Biochemist: The target is the FlgN protein from Methylophaga: MDELQQLKQESEQWRADHLRWLADADYWTHHTQRLVAILHKLERSLPEHSAKLDQHVGLIMQHEETINRYECGLDPNCMSSCDSYIDLEKQRAFHDKLRKLHKKMQLHHQQFSEQYKNQMANFYQQAKLLMQEIAEG

The starting minibinder is: MTKKDVKILIRLAERLLKFAEEFAKKLDDLGFDADAKFFRPFVKFLKKFLKFLKKELKEIEKEDDDD

In silico complex, binder last:
Amino acid sequence: MDELQQLKQESEQWRADHLRWLADADYWTHHTQRLVAILHKLERSLPEHSAKLDQHVGLIMQHEETINRYECGLDPNCMSSCDSYIDLEKQRAFHDKLRKLHKKMQLHHQQFSEQYKNQMANFYQQAKLLMQEIAEG
Amino acid sequence: MTKKDVKILIRLAERLLKFAEEFAKKLDDLGFDADAKFFRPFVKFLKKFLKFLKKELKEIEKEDDDD
């Protein structure tokens, strides 16, 4: 009676082991495919992030250059080379245009900052997944 | 892993390493210290992973030649 129960329990353990081993085998069979997928995502995303950062830096530098031409004598079209009293209204008008441009750049920078943070957080998450998959494989 | 799988992984890891090194340098030049701090150990990890993959490829090609 007790021995028959033990034999039945042992065979049930063997079935449980087989199910676990089959699950392990399925995991190992697809491990390489998961590595390729993660590597592909990371490899494609970095040039896109780099290009977006370059574009944003370029917009900042363009705005800087516009301010420099307004404020210095390095640009012969800059109003700083004009007589002060006669062209004051023109200087104020041009400064107002720069103020509007600056507000536009502030909004663009806020939008870029949010996009960059989200993209880098996603990249870091995928990179950690890659390192985990390789350590486990 | 098949020989084809290892070659695909090497190609992807090499491209990723190149882009990661370039982006890390850009981040350093722009002063993004926190993001650059992440990429240094990531680059080291990729280099170790590539070394492992290339060793695996040599072992697979060695077995093919013996047959």

Structural biologist: Every structure and every gain, loss or tie here is computed, not measured.

Biochemist: Would the binder bind better or worse after I8V and R15W?

Structural biologist: Worse, by prediction. In helix 1, Val8 still meets the target's Val36, and Trp15 its Glu43. Losing arginine's positive charge beside that glutamate may hurt, but the changes aren't tested separately.

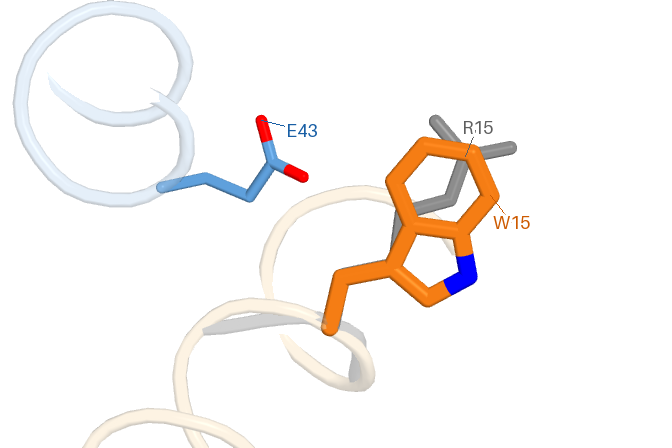
R15W beside Glu43, with the old side chain gray, the new one orange and target residues blue. In every panel, a dashed line is a polar contact in that particular model; the discussion ignores those that don't recur across predictions.

Biochemist: True or false: relative to the best design so far, F42T would favor binding.

Structural biologist: False; predicted binding falls sharply. Phe42, in helix 2, lies against the target's Phe123, Ala127 and Leu130. With threonine, the binder can't be placed reliably. A small polar side chain probably leaves that greasy patch uncovered.

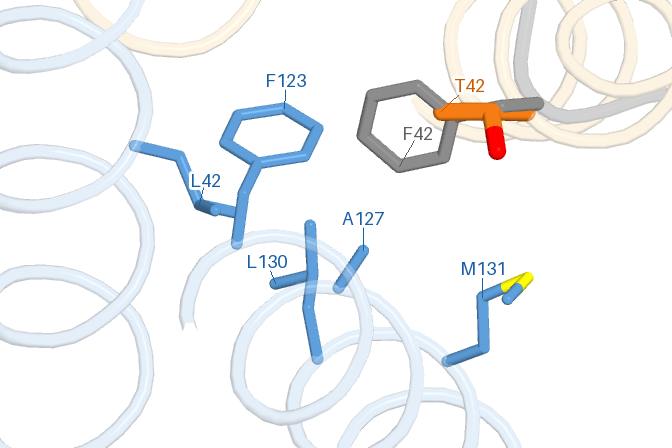
F42T laid onto the earlier pose, near target Leu42, Phe123, Ala127, Leu130 and Met131.

Biochemist: What do R15E and F38L do to affinity?

Structural biologist: They greatly reduce it in the model. Glu15 puts a negative charge beside the target's Glu43. Leu38 only grazes the target's Tyr124, whereas phenylalanine covers Phe123, Tyr124 and Ala127. Repulsion and lost packing could both contribute.

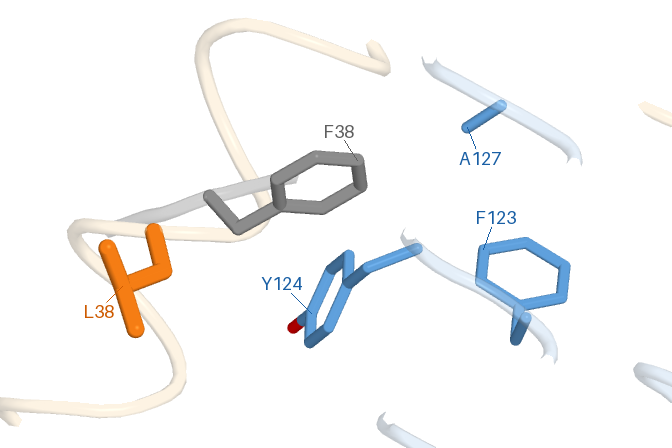
F38L with target Phe123, Tyr124 and Ala127.

Biochemist: Any binding benefit from D5E?

Structural biologist: No predicted benefit, no harm. Either acid rests against the target's Thr32, so the extra length seems unimportant.

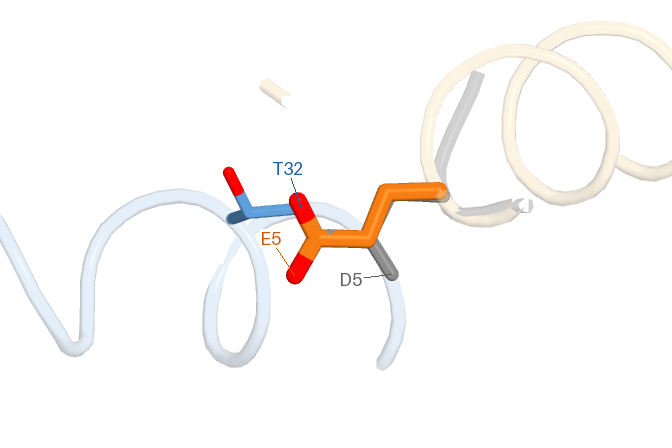
D5E beside target Thr32.

Biochemist: Better or worse after E61K?

Structural biologist: Neither, it should be similar. This helix 2 position makes no lasting target contact with either charge. The starting design remains the best so far.

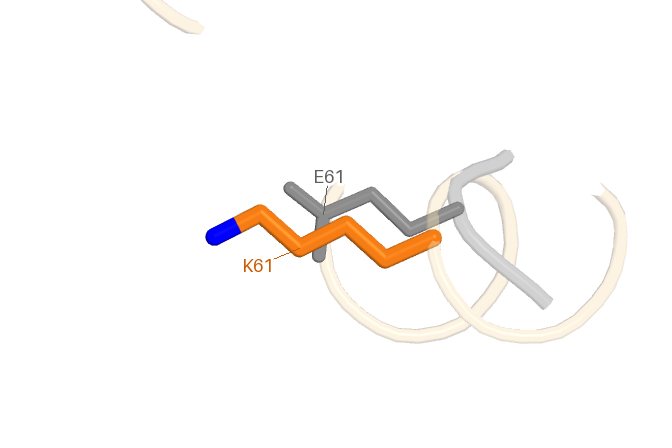
E61K, with no target residue close enough to draw.

Biochemist: True or false: R15N with F23T would favor binding.

Structural biologist: False; the predicted loss is large, and the binder's placement becomes uncertain. Arg15's charge leaves the target's Glu43, and helix 1 loses the Phe23 ring spanning the target's Leu46, His49, Ser50, Leu53 and Met120. Threonine may be too small, though either change could be responsible.

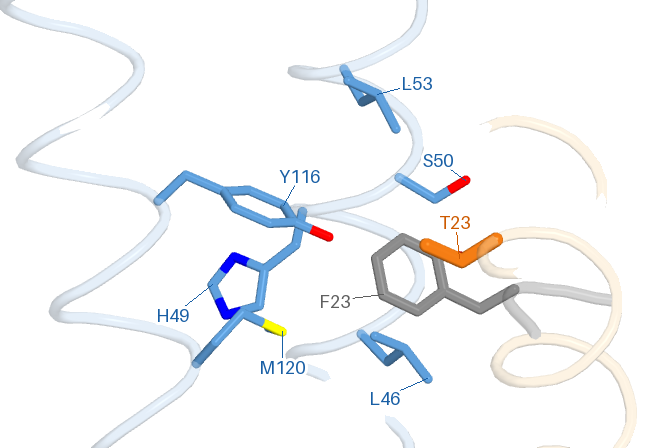
F23T with target Leu46, His49, Ser50, Leu53, Tyr116 and Met120.

Biochemist: What do A20V and F45L do to affinity?

Structural biologist: They cut predicted affinity steeply, again leaving no trustworthy pose. Ala20 only brushes the target's Leu46, while Phe45 covers its Leu130, Met131 and Ile134. Valine might crowd the helices, or leucine might cover too little.

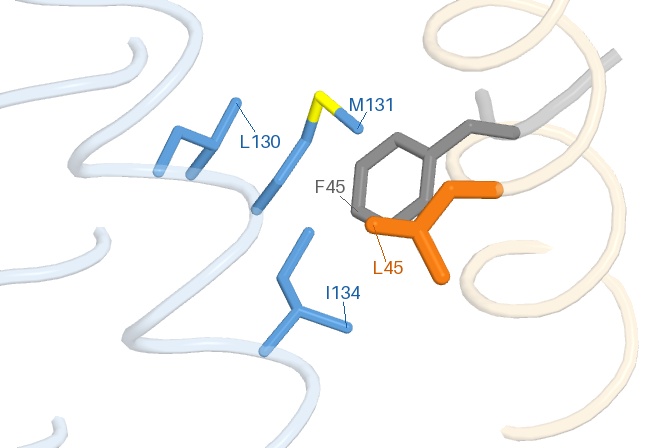
F45L with target Leu130, Met131 and Ile134.

Biochemist: Any benefit from F32M?

Structural biologist: Yes, a predicted benefit, so it carries forward. In the binder's loop, Phe32 touches the target's Leu53 and Tyr116; methionine keeps Tyr116. The binder's Phe39 gains the target's Tyr124, while its Phe23 loses His49. Perhaps a flexible side chain lets the helices settle better.

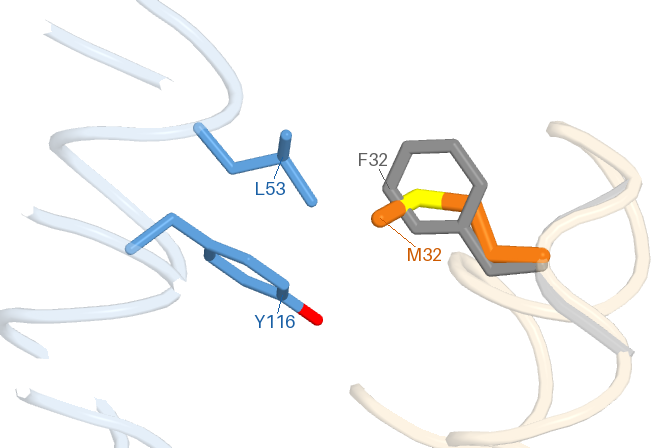
F32M with target Leu53 and Tyr116.

Biochemist: Would it bind better or worse after D5E, L12I and F49Y?

Structural biologist: Better, by prediction, and all three stay. Ile12 keeps the target's Leu39 and His40, trading Val36 for Glu43. Glu5 still meets Thr32, and Tyr49 still meets Ile134. D5E alone is neutral earlier, which points toward the other two without separating them.

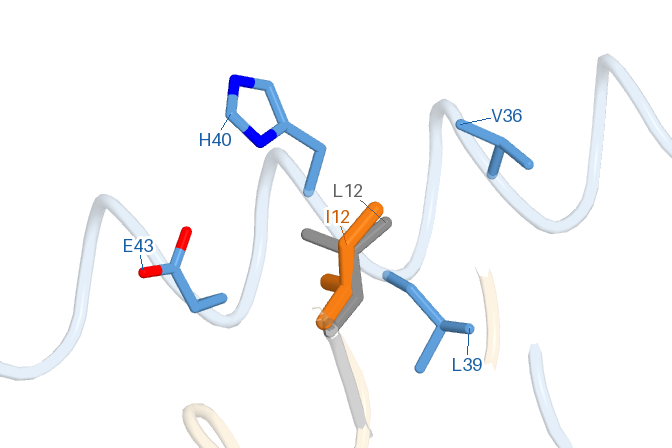
L12I with target Val36, Leu39, His40 and Glu43.

Biochemist: True or false: the binder change L46F would favor binding.

Structural biologist: False; it is expected to disfavor binding. The leucine only skims the target's Leu130, while phenylalanine reaches Leu39, Leu130, Met131 and Ile134. But the binder's Leu9 loses the target's Leu35. The ring may wedge the surfaces apart despite its added contacts.

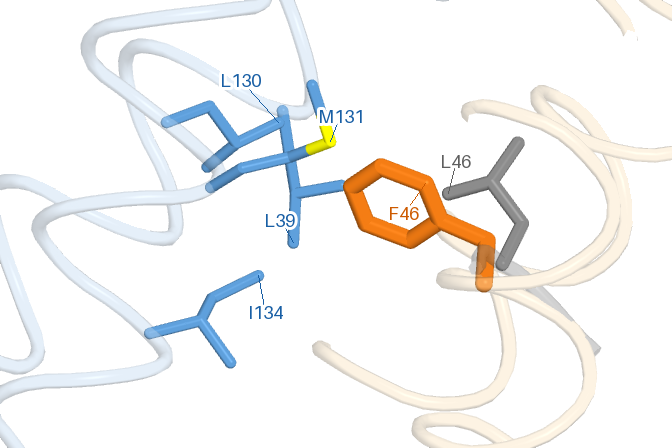
Binder L46F with target Leu39, Leu130, Met131 and Ile134.

Biochemist: What does F39I do to affinity?

Structural biologist: Reduces it, in the model. Phe39, in helix 2, bridges the target's Leu46 and Phe123; isoleucine reaches only Phe123. Despite gains elsewhere, the binder's Phe38 also loses Phe123 and Ala127. The shorter, branched side chain probably fits less well.

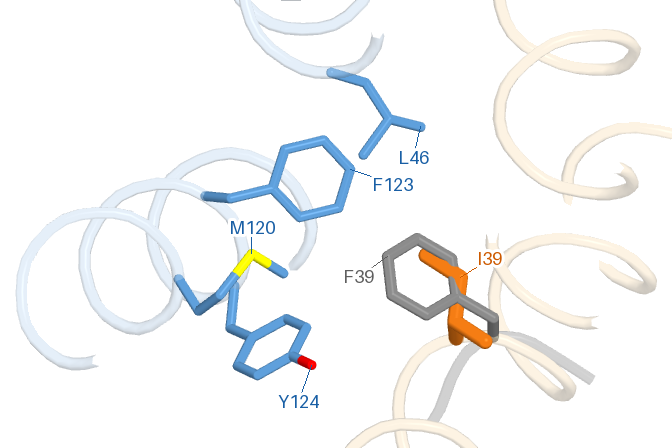
F39I with target Leu46, Met120, Phe123 and Tyr124.

Biochemist: Any benefit from A13S and F23H?

Structural biologist: No benefit, no harm predicted, so neither stays. Ser13, like alanine, hardly reaches the target's Leu39. His23 keeps the target's Leu46 and Ser50, loses Leu53 and Met120, and hydrogen-bonds to Ser50 and Tyr116, while the binder's Asp35 loses its Tyr116 bond. New polar contacts may offset the losses.

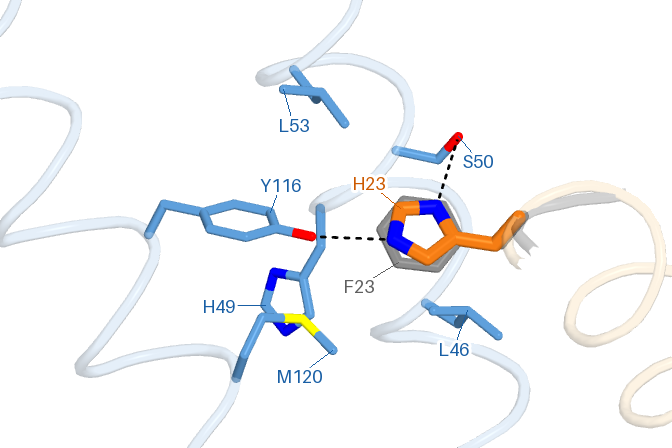
F23H with target Leu46, His49, Ser50, Leu53, Tyr116 and Met120.

Biochemist: Better or worse after L30Q, F45V and Y49W?

Structural biologist: Worse, the prediction says. Leu30 covers the target's Leu53 and Val57, but polar glutamine just grazes Val57. Val45 retains the target's Met131 and Ile134, and Trp49 adds Leu39 to Ile134. Uncovering Leu53 is a plausible cost, though nothing isolates it.

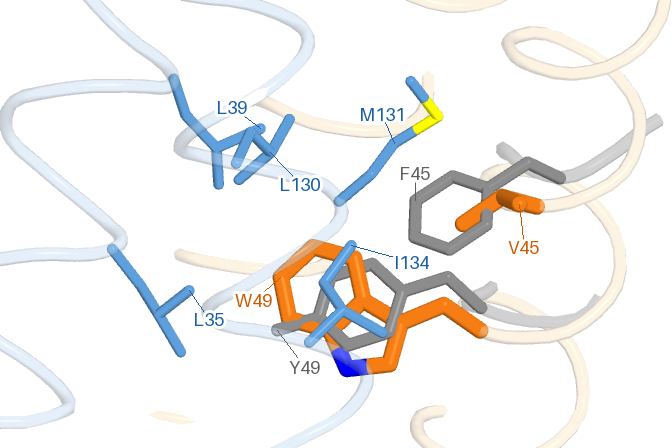
Y49W and F45V with target Leu35, Leu39, Leu130, Met131 and Ile134.

Biochemist: True or false: A20M, K26W and F39W would favor binding.

Structural biologist: False; predicted binding is far weaker. Trp26 gives up lysine's hydrogen bond to the target's Ser50 and salt bridge to Asp54. Met20 reaches the target's Phe123, and Trp39 leaves Leu46 to cover Phe123, Tyr124 and Ala127. The binder shifts, possibly from the added bulk, and helix 1 loses contacts with the target's Thr32, Leu35 and Val36.

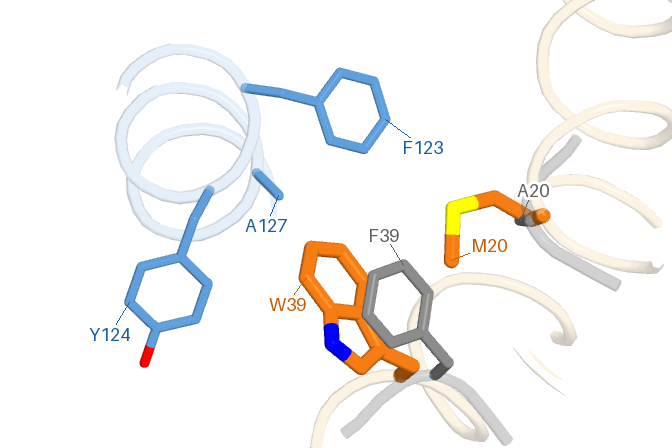
F39W and A20M with target Phe123, Tyr124 and Ala127, the old binder laid onto the new pose.

Biochemist: What do M1Q, K26R and D35E do to affinity?

Structural biologist: They lower the computed affinity. Position 1 stays marginal, near the target's Thr32. Arg26 keeps the salt bridge to the target's Asp54 but loses Ser50 and Leu53. Glu35 loses aspartate's hydrogen bonds to the target's Tyr116 and Tyr124. The charges are unchanged, so side-chain geometry probably matters.

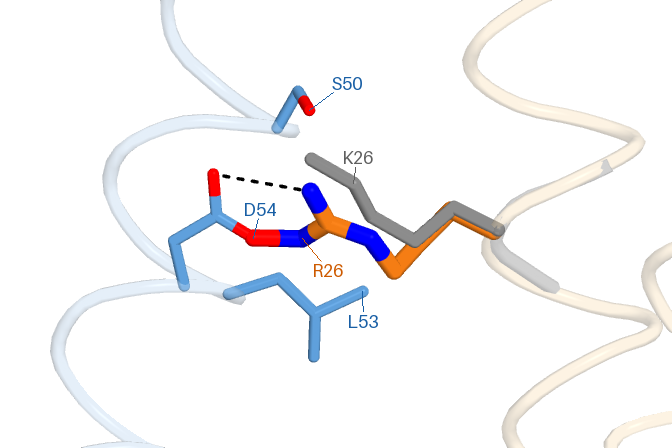
K26R with target Ser50, Leu53 and Asp54.

Biochemist: Any benefit from L27A and P41N?

Structural biologist: Yes, a predicted benefit, and both stay. Leu27 only brushes the target's Leu53 and Tyr116, and neither Ala27 nor either residue at 41 makes steady contact, so contacts don't explain it. Removing a proline might steady helix 2.

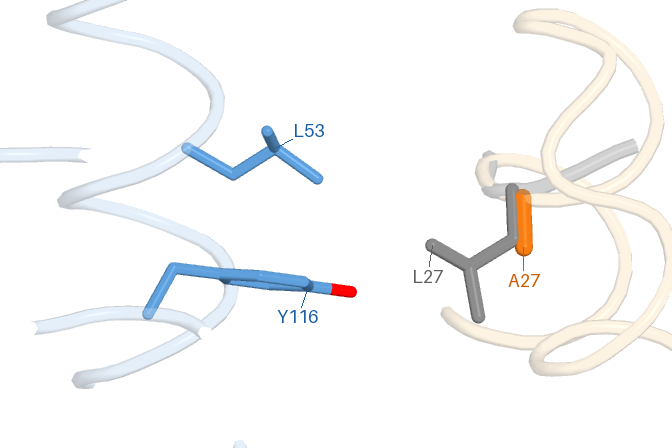
L27A with target Leu53 and Tyr116.

Biochemist: Which design is best overall?

Structural biologist: That one, carrying D5E, L12I, L27A, F32M, P41N and F49Y. It has a confidently modelled interface and is predicted to bind far better than the start: MTKKEVKILIRIAERLLKFAEEFAKKADDLGMDADAKFFRNFVKFLKKYLKFLKKELKEIEKEDDDD

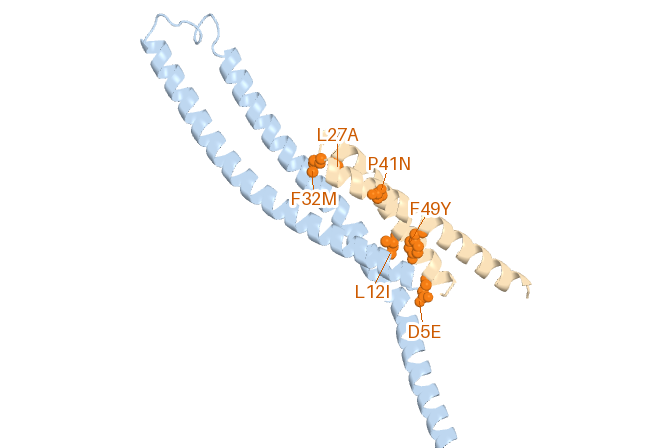
The final complex, target pale blue and binder pale orange, with side chains that differ from the start as orange spheres.

Biochemist: What does this target want from a binder?

Structural biologist: The predictions favor hydrophobic coverage of its helices. On the binder, Ile8, Leu9, Ile12, Leu16, Phe19 and Leu30 follow the target from Leu35 to Val57, while Phe38, Phe39, Phe42, Phe45 and Tyr49 cover the stretch from Phe123 to Ile134. Single changes support phenylalanine at 39 and 42, and methionine at 32. Position 23 seems to want a ring, either phenylalanine or histidine.

The favored polar pairs are binder Arg15 with target Glu43, Lys26 with Ser50 and Asp54, and Asp35 with Tyr116 and Tyr124, though that evidence comes from combined changes. The predictions argue against shrinking the central aromatics, enlarging the binder's Leu46 and, less certainly, placing negative charge beside the target's Glu43.